Design review: a minibinder for a Raoultibacter RelB/DinJ antitoxin

The target is a RelB/DinJ family antitoxin from a type II toxin-antitoxin system of Raoultibacter, possibly a single domain of the full protein.

Target sequence: MYTTVSARLDARLKEEAEAVLSALGISHSAAIAALYSQIVFQQGLPFDVRIPRKNARMGLSYWELRDAVRGIAESCEVRAVWLYGPYATGAADAGSSIDLRIDAEEGSDFDTESFARAVEHLLGVPVRASLTPNLSRKFLNAIKETEEILYERG

The starting binder, 65 residues long: SDDDDGPLTAEEMLERAAELARAGDFDGAFRLEQRQAKTYSPEEKRIAFRDFVRILRDAREALRQ

Predicted complex (target, then binder):
Amino acid sequence: MYTTVSARLDARLKEEAEAVLSALGISHSAAIAALYSQIVFQQGLPFDVRIPRKNARMGLSYWELRDAVRGIAESCEVRAVWLYGPYATGAADAGSSIDLRIDAEEGSDFDTESFARAVEHLLGVPVRASLTPNLSRKFLNAIKETEEILYERG
Amino acid sequence: SDDDDGPLTAEEMLERAAELARAGDFDGAFRLEQRQAKTYSPEEKRIAFRDFVRILRDAREALRQ
């Protein structure tokens, strides 16, 4: 009940990736199996496909995130912004995105994508933003224990 | 006077931030993190971020009773 997967890769990329996996004690096959499992579970890629940003190596402080979000949100029709996902749970690594849940003002034409791109531009870390009504109740319940408020209009 | 002005490691900053947050002084915790984290290495920033968020969340929950 097993089959094979083959791929042509840049040789240096393959060598560097295998070195990282070896250091983690993860076999090449196990990594591919884990990726496929996550693709099926999530019905999508389990990561953002983006060009790595130069600021990823500088690290991110909480104040930098809070300041960027608040600075942009003050000029937007936003009532509140919550942090969730790996940065909120403590599982973030260099490839992780900042996940934001947004309560927009009632009746607003809030542009979630423009907001995410603005925060991403300031911080150099991938940002995903979602309006609260677009998130399922199951999802909202799942993030409730770990989400943290970054901005709330006074 | 105020010994919070001196340089602190991430661990020391987090201990003081937790004291401030448990006392309800969230603005004090934010100012401390901002002042101290500006000087941290990338690894210190990662540790401080992770644990600071947890400290804030735990303190907010505790103060709700």

The site centers on a target helix carrying Tyr62, Trp63, Leu65 and Arg66. Around it lie the loop from Arg57 to Ser61, a patch including Leu83, Tyr87 and Ala88, and a loop and strand around Glu148. The binder meets this surface with its second and third helices.

Every structure and every effect on binding described here is predicted by computation, with nothing measured. Each trial edits the reference, meaning the best design so far, and is compared with it. Edits always refer to binder positions.

Trial 1. K45R scores far below the reference. Lys45, in the binder's third helix, rests against Gly59 in the target loop. Arginine keeps the positive charge but ends in a broader group, which may fit poorly so near the target backbone. The variant has no reliable pose in which to check this, and lysine stays.

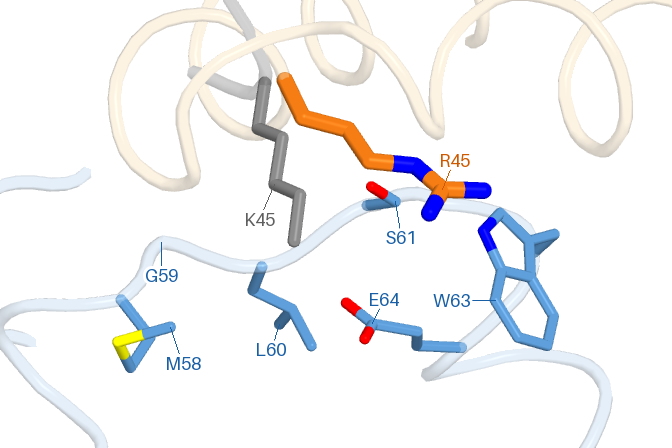
K45R overlaid on the reference pose near target Gly59, Leu60 and Ser61, with the old side chain gray, the new one orange and target residues blue. Each close-up shows one of several predicted models, with close polar atoms joined by dashes; the text goes by what most predictions agree on, which may be fewer bonds.

Trial 2. With F49P, predicted affinity decreases sharply. The binder's Phe49 lies among target Leu60, Ser61, Tyr62, Leu65, Leu83 and Tyr87, a mostly hydrophobic pocket. Proline removes the ring that fills it and tends to break a helix. Either could explain the drop, and the complex can no longer be modelled with confidence.

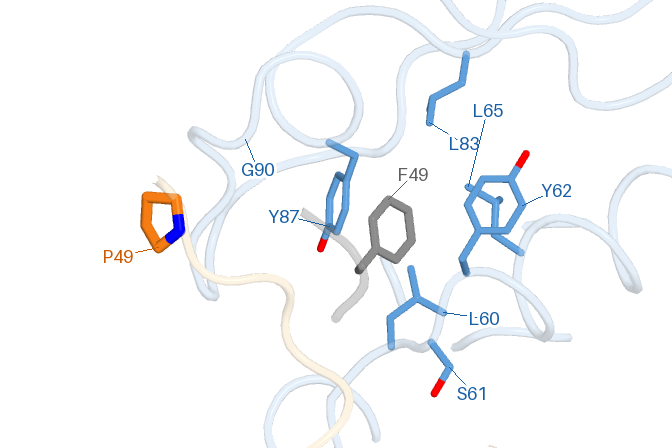
F49P overlaid on the reference pose among target Leu60, Tyr62, Leu65, Leu83 and Tyr87.

Trial 3. Q34I brings a large decrease in predicted affinity. Gln34, in the binder's second helix, lies against target Trp63. Isoleucine is more hydrophobic, but it is shorter and branches next to the backbone, so it may be unable to follow the indole ring as glutamine does. Its placement is too uncertain to say more.

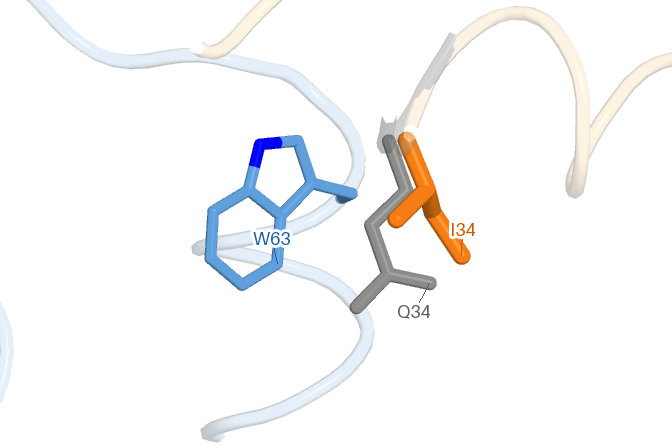
Q34I beside target Trp63.

Trial 4. L56F scores below the reference. Leu56, in the binder's third helix, touches target Tyr62 and Glu148, while phenylalanine touches only Tyr62. Elsewhere, binder Asp27 gains a salt bridge to target Arg66, and binder Phe30 gains contact with target Trp63 as binder Lys38 loses it. The larger ring may shift how the helices sit, and the new contacts do not compensate.

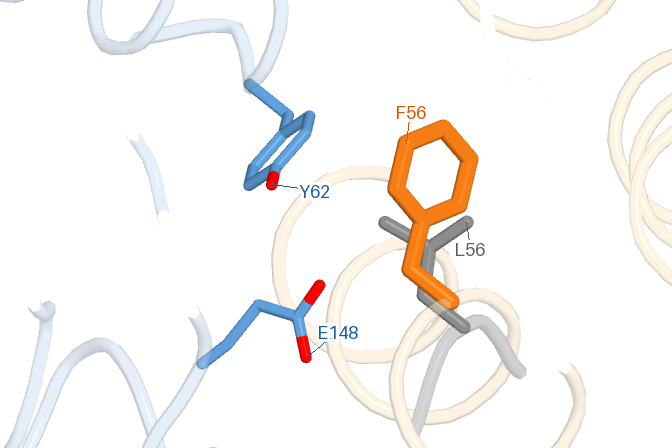
L56F with target Tyr62 and Glu148.

Trial 5. F30Y increases predicted affinity and becomes the new reference. In the binder's second helix, tyrosine lies against target Tyr62 and Arg66, just as phenylalanine does. Its hydroxyl may suit the polar surroundings of the arginine, but no new hydrogen bond appears, so the contacts leave the gain unexplained.

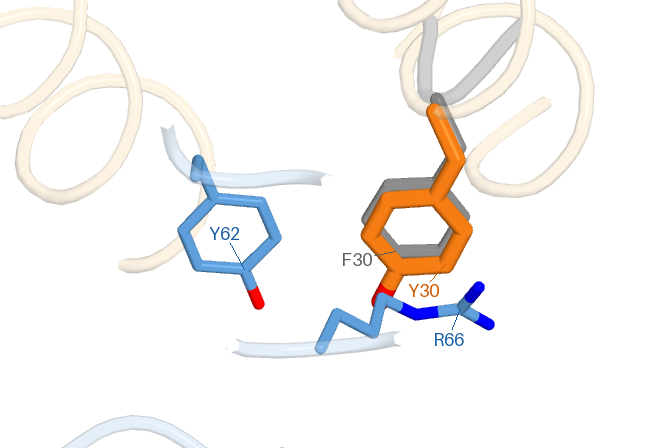
F30Y against target Tyr62 and Arg66.

Trial 6. K45R, now in the design carrying Tyr30, again scores far below the reference. This time there is a usable pose, and the binder's Arg45 touches target Gly59 as lysine does. The contacts show no cause for the loss, but the repeat suggests that positive charge alone is not enough here.

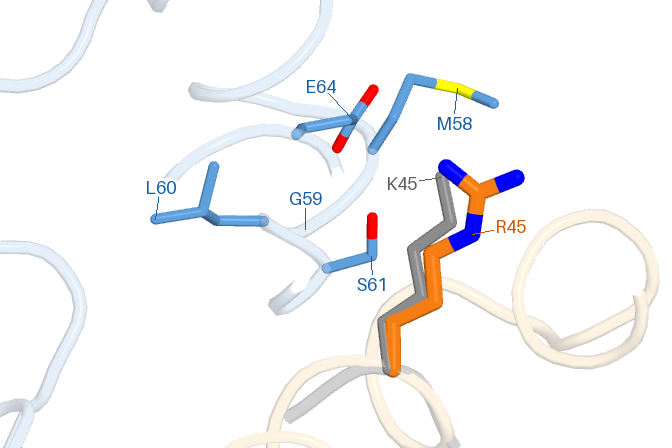
K45R beside target Met58, Gly59, Leu60 and Ser61.

Trial 7. Predicted affinity decreases greatly with F49M. Methionine keeps contact with target Leu60, Ser61, Tyr62 and Tyr87 but misses Leu65 and Leu83, which suggests that a slim, flexible chain underfills the pocket. Binder Lys45 gains contact with target Ser61 and a salt bridge to Glu64, while coming close to the like charge of target Arg57. Farther along the helix, binder Leu56 loses its packing against target Tyr62, as does binder Arg60 against target Glu148.

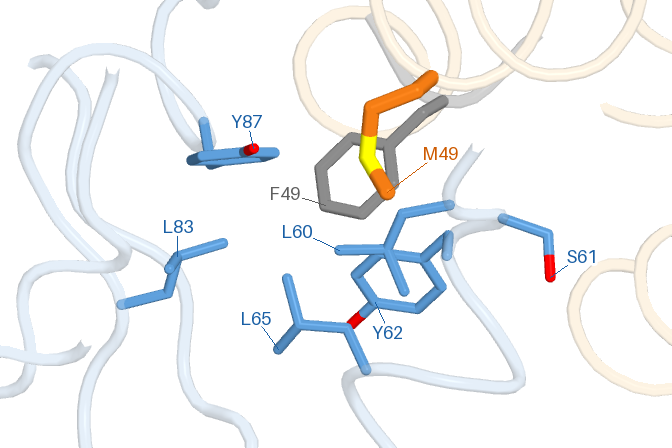
F49M among target Leu60, Ser61, Tyr62, Leu65, Leu83 and Tyr87.

Trial 8. E33R scores far below the reference. Glu33, in the binder's second helix, packs against target Tyr62 and Trp63 and hydrogen bonds to their backbone. These residues lie near the start of a helix, where free backbone NH groups typically welcome a carboxylate. Arginine cannot accept such bonds, a likely reason for the loss, though the variant yields no dependable pose.

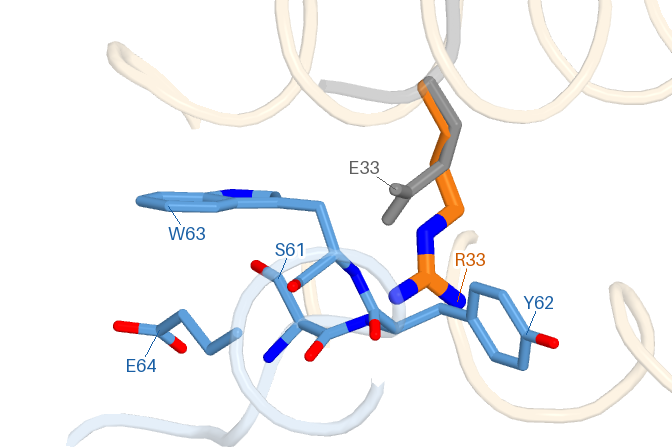
E33R overlaid on the reference pose at target Ser61, Tyr62 and Trp63.

Trial 9. K45Y decreases predicted affinity by a wide margin. A rigid, neutral ring replaces the binder's flexible lysine beside target Gly59, and the binding arrangement becomes uncertain. Taken with the arginine results, this suggests that the loop favors lysine's particular combination of a narrow chain and a charged tip.

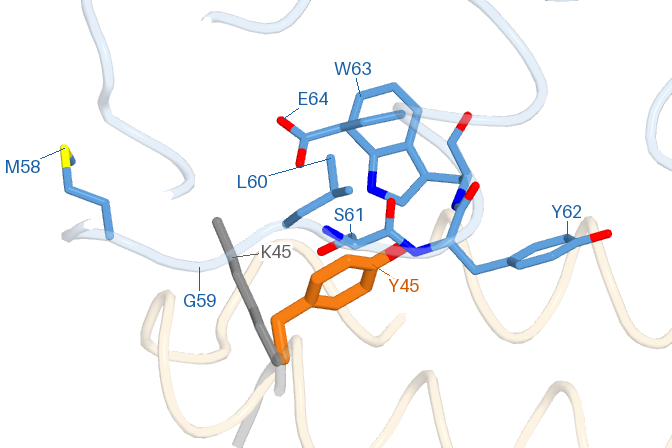
K45Y overlaid on the reference pose near target Gly59, Leu60 and Ser61.

Trial 10. Y30E scores about level with the reference. Glutamate still packs against target Tyr62 and Arg66, and it adds a hydrogen bond to Tyr62 and salt bridges to Arg66 and Arg70. Binder Gln34 gains a hydrogen bond to target Arg66, while binder Arg60 loses packing against target Glu148. The polar gains may only offset the missing ring and the cost of drawing charges out of water. Tyr30 is retained.

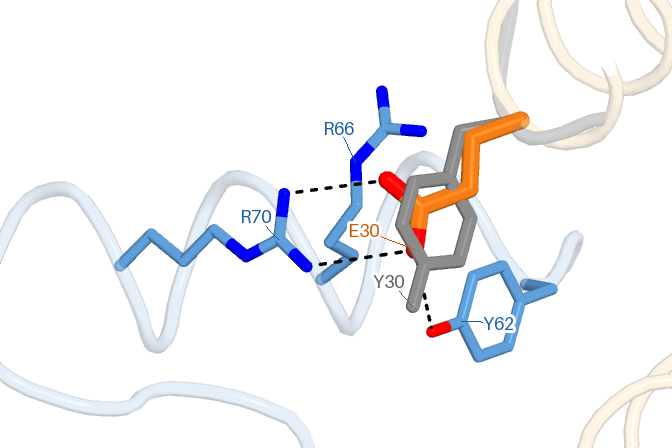
Y30E with target Tyr62, Arg66 and Arg70.

Trial 11. For Y30W, the decrease in predicted affinity is large. Tryptophan keeps contact with target Arg66 but loses Tyr62, which phenylalanine, tyrosine and glutamate all reach. The indole is probably too bulky to sit against both. Binder Arg60 also loses packing against target Glu148, but that happens with Y30E at no net cost, so the lost Tyr62 contact is the likelier cause.

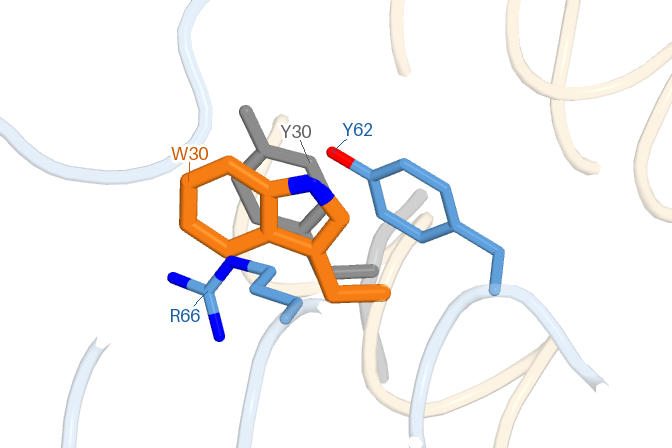
Y30W next to target Tyr62 and Arg66.

Trial 12. E33D scores far below the reference. Aspartate keeps the packing and backbone hydrogen bond with target Trp63 but loses both with Tyr62. Binder Tyr30 gains contact with Trp63, binder Lys38 loses it, and binder Arg60 no longer packs against target Glu148. The charge is the same and the chain is one carbon shorter, so reach appears to matter at this position.

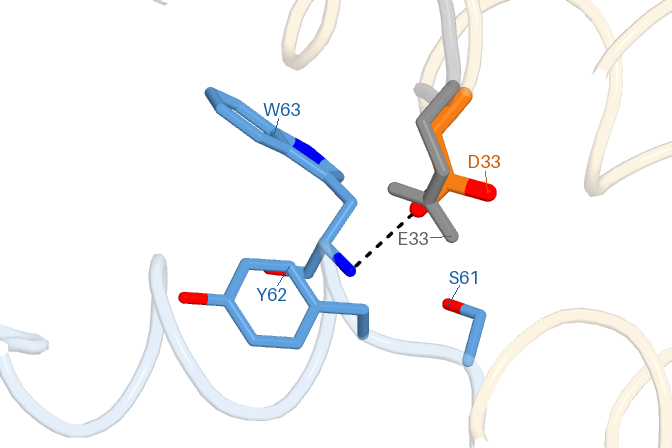
E33D at target Ser61, Tyr62 and Trp63.

Trial 13. With E61R, predicted affinity increases, and the edit joins F30Y in the reference. Glu61, late in the binder's third helix, has no consistent contact with the target. Arginine hydrogen bonds to the backbone of target Lys144 and Glu145 and packs against Glu145. Its long chain and hydrogen bond donors suit exposed backbone carbonyls, and reversing the charge probably also helps beside this glutamate-rich stretch.

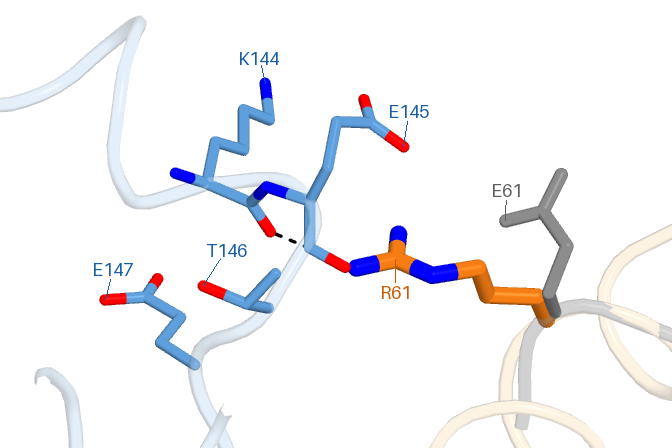
E61R near target Lys144, Glu145, Thr146 and Glu147.

Trial 14. R46H scores below the reference. Arg46, in the binder's third helix, only grazes target Ala92, and histidine makes similarly faint contact with Ala92 and Leu60. Binder Gln34 gains a hydrogen bond to target Asp67. These contacts do not account for the decline, which might instead reflect the lost charge or histidine's weaker preference for a helix.

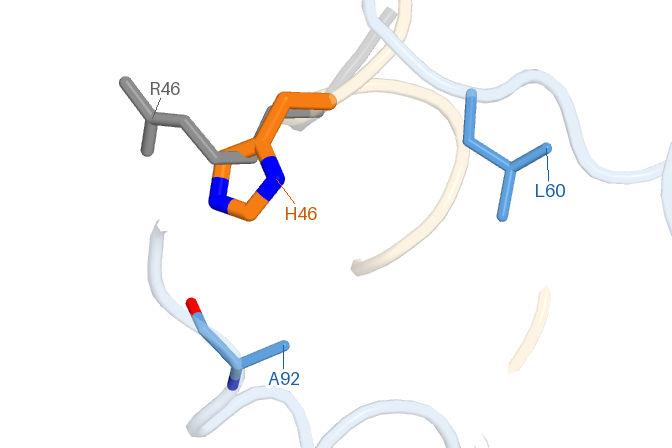
R46H near target Leu60 and Ala92.

Trial 15. V53F leads to a steep decrease in predicted affinity. The binder's Val53, one helical turn beyond Phe49, nestles among target Tyr62, Ala88 and Glu148. A phenyl ring probably overfills this space and holds the helix away from the target. That remains an inference, since the variant's pose is unreliable.

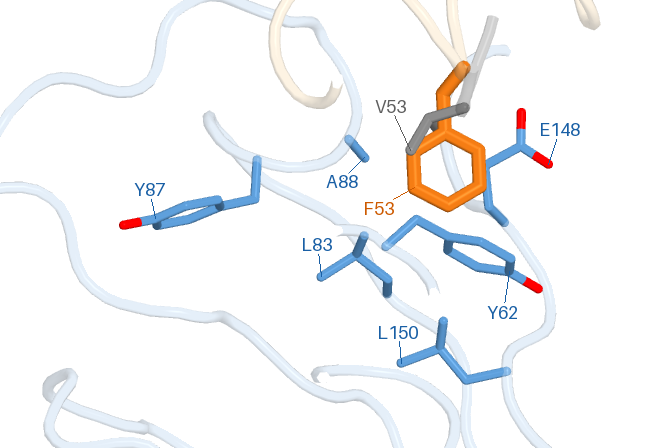
V53F among target Tyr62, Tyr87, Ala88 and Glu148.

Trial 16. F49S scores far below the reference, with no convincing model of the complex. Serine is small and polar, so it would leave the pocket around target Leu65, Leu83 and Tyr87 largely empty. Alongside the proline and methionine results, this points to a need for phenylalanine's size and flat hydrophobic shape.

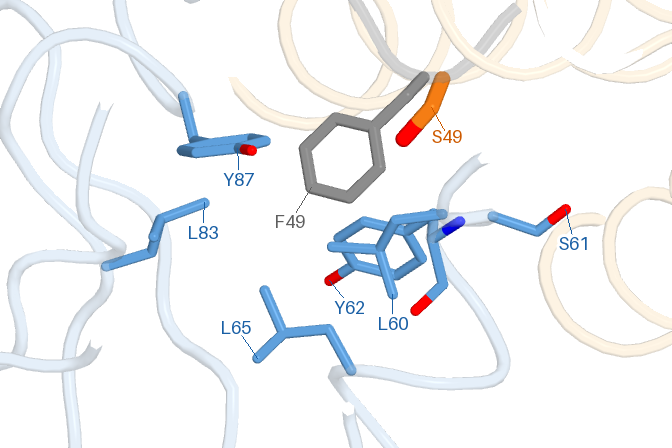
F49S overlaid on the reference pose among target Leu60, Tyr62, Leu65, Leu83 and Tyr87.

Trial 17. E33D, now in the design carrying Arg61, again decreases predicted affinity sharply. As before, aspartate holds on to target Trp63 and loses its packing and backbone hydrogen bond with Tyr62. A new salt bridge from binder Asp27 to target Arg66 does not make up the difference. The side effects vary between the two aspartate trials while the Tyr62 loss recurs, making it the most plausible cause.

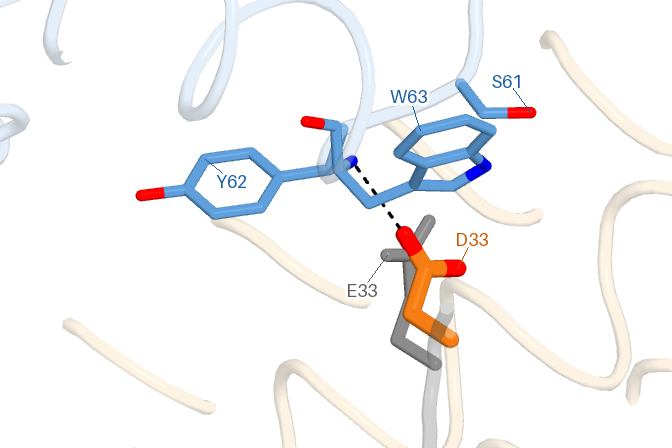
E33D beside target Ser61, Tyr62 and Trp63.

Trial 18. K45L scores far below the reference. Leucine places a shorter, branched, uncharged chain where the binder's lysine meets target Gly59, and no trustworthy pose results. A basic, an aromatic and an aliphatic replacement all fare badly here. Lysine's slim shape and charge may both count, although its modest contact does not explain such sensitivity.

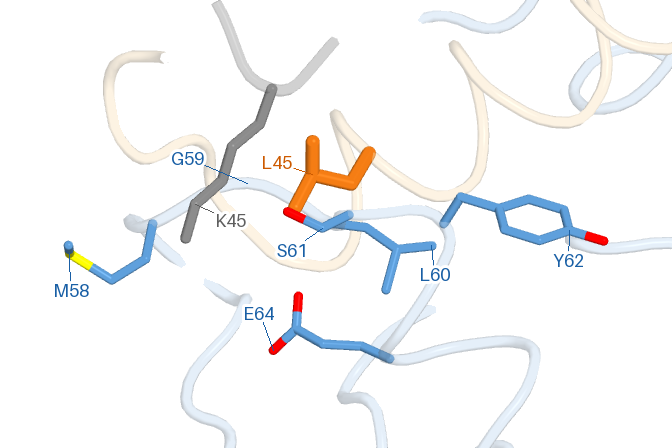
K45L overlaid on the reference pose near target Met58, Gly59 and Leu60.

Trial 19. Predicted affinity decreases heavily with V53Y. Tyrosine replaces the compact valine among target Tyr62, Ala88 and Glu148, and the binder cannot be placed with confidence. Phenylalanine fares similarly without a hydroxyl, so ring size is the likely problem in both cases. Valine stays.

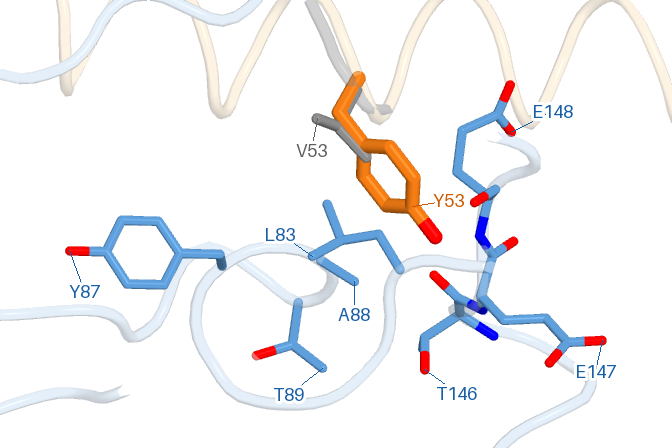
V53Y overlaid on the reference pose near target Tyr87, Ala88 and Glu148.

The best design overall is F30Y+E61R. It scores far above the starting binder, and its interface is predicted with confidence.

Final sequence: SDDDDGPLTAEEMLERAAELARAGDFDGAYRLEQRQAKTYSPEEKRIAFRDFVRILRDARRALRQ

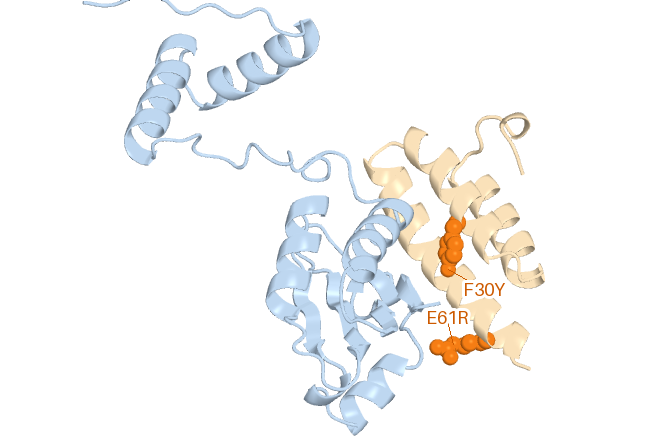
The whole final complex, with the target pale blue, the binder pale orange and the side chains changed by F30Y+E61R as orange spheres.

The predictions favor a binder that surrounds target Tyr62, which binder Tyr30, Glu33, Phe49, Phe52, Val53 and Leu56 all touch. In the third helix, the preferred core is phenylalanine at 49 to fill the hydrophobic pocket, compact valine at 53 and leucine at 56. In the second helix, position 33 favors glutamate, long enough to reach the backbone of both target Tyr62 and Trp63, with glutamine at 34 against Trp63. Position 30 does about equally well with tyrosine or glutamate, each polar at the tip and able to touch both target Tyr62 and Arg66.

At the edges, the predictions favor lysine at binder position 45, arginine over histidine at 46, and arginine at 61 to bond with the target backbone at Lys144 and Glu145. Binder Arg57 also bonds to target backbone, and binder Arg60 forms a salt bridge with target Glu148, though neither is tested by an edit.

The changes predicted to cost affinity are aromatic rings at binder positions 53 and 56, tryptophan at 30, isoleucine at 34, a shorter or positive side chain at 33, and every replacement tried at 45 and 49. Chemical similarity is no safeguard, as K45R and E33D show, and in these models an extra salt bridge at the rim does not make up for a poorer fit around target Tyr62.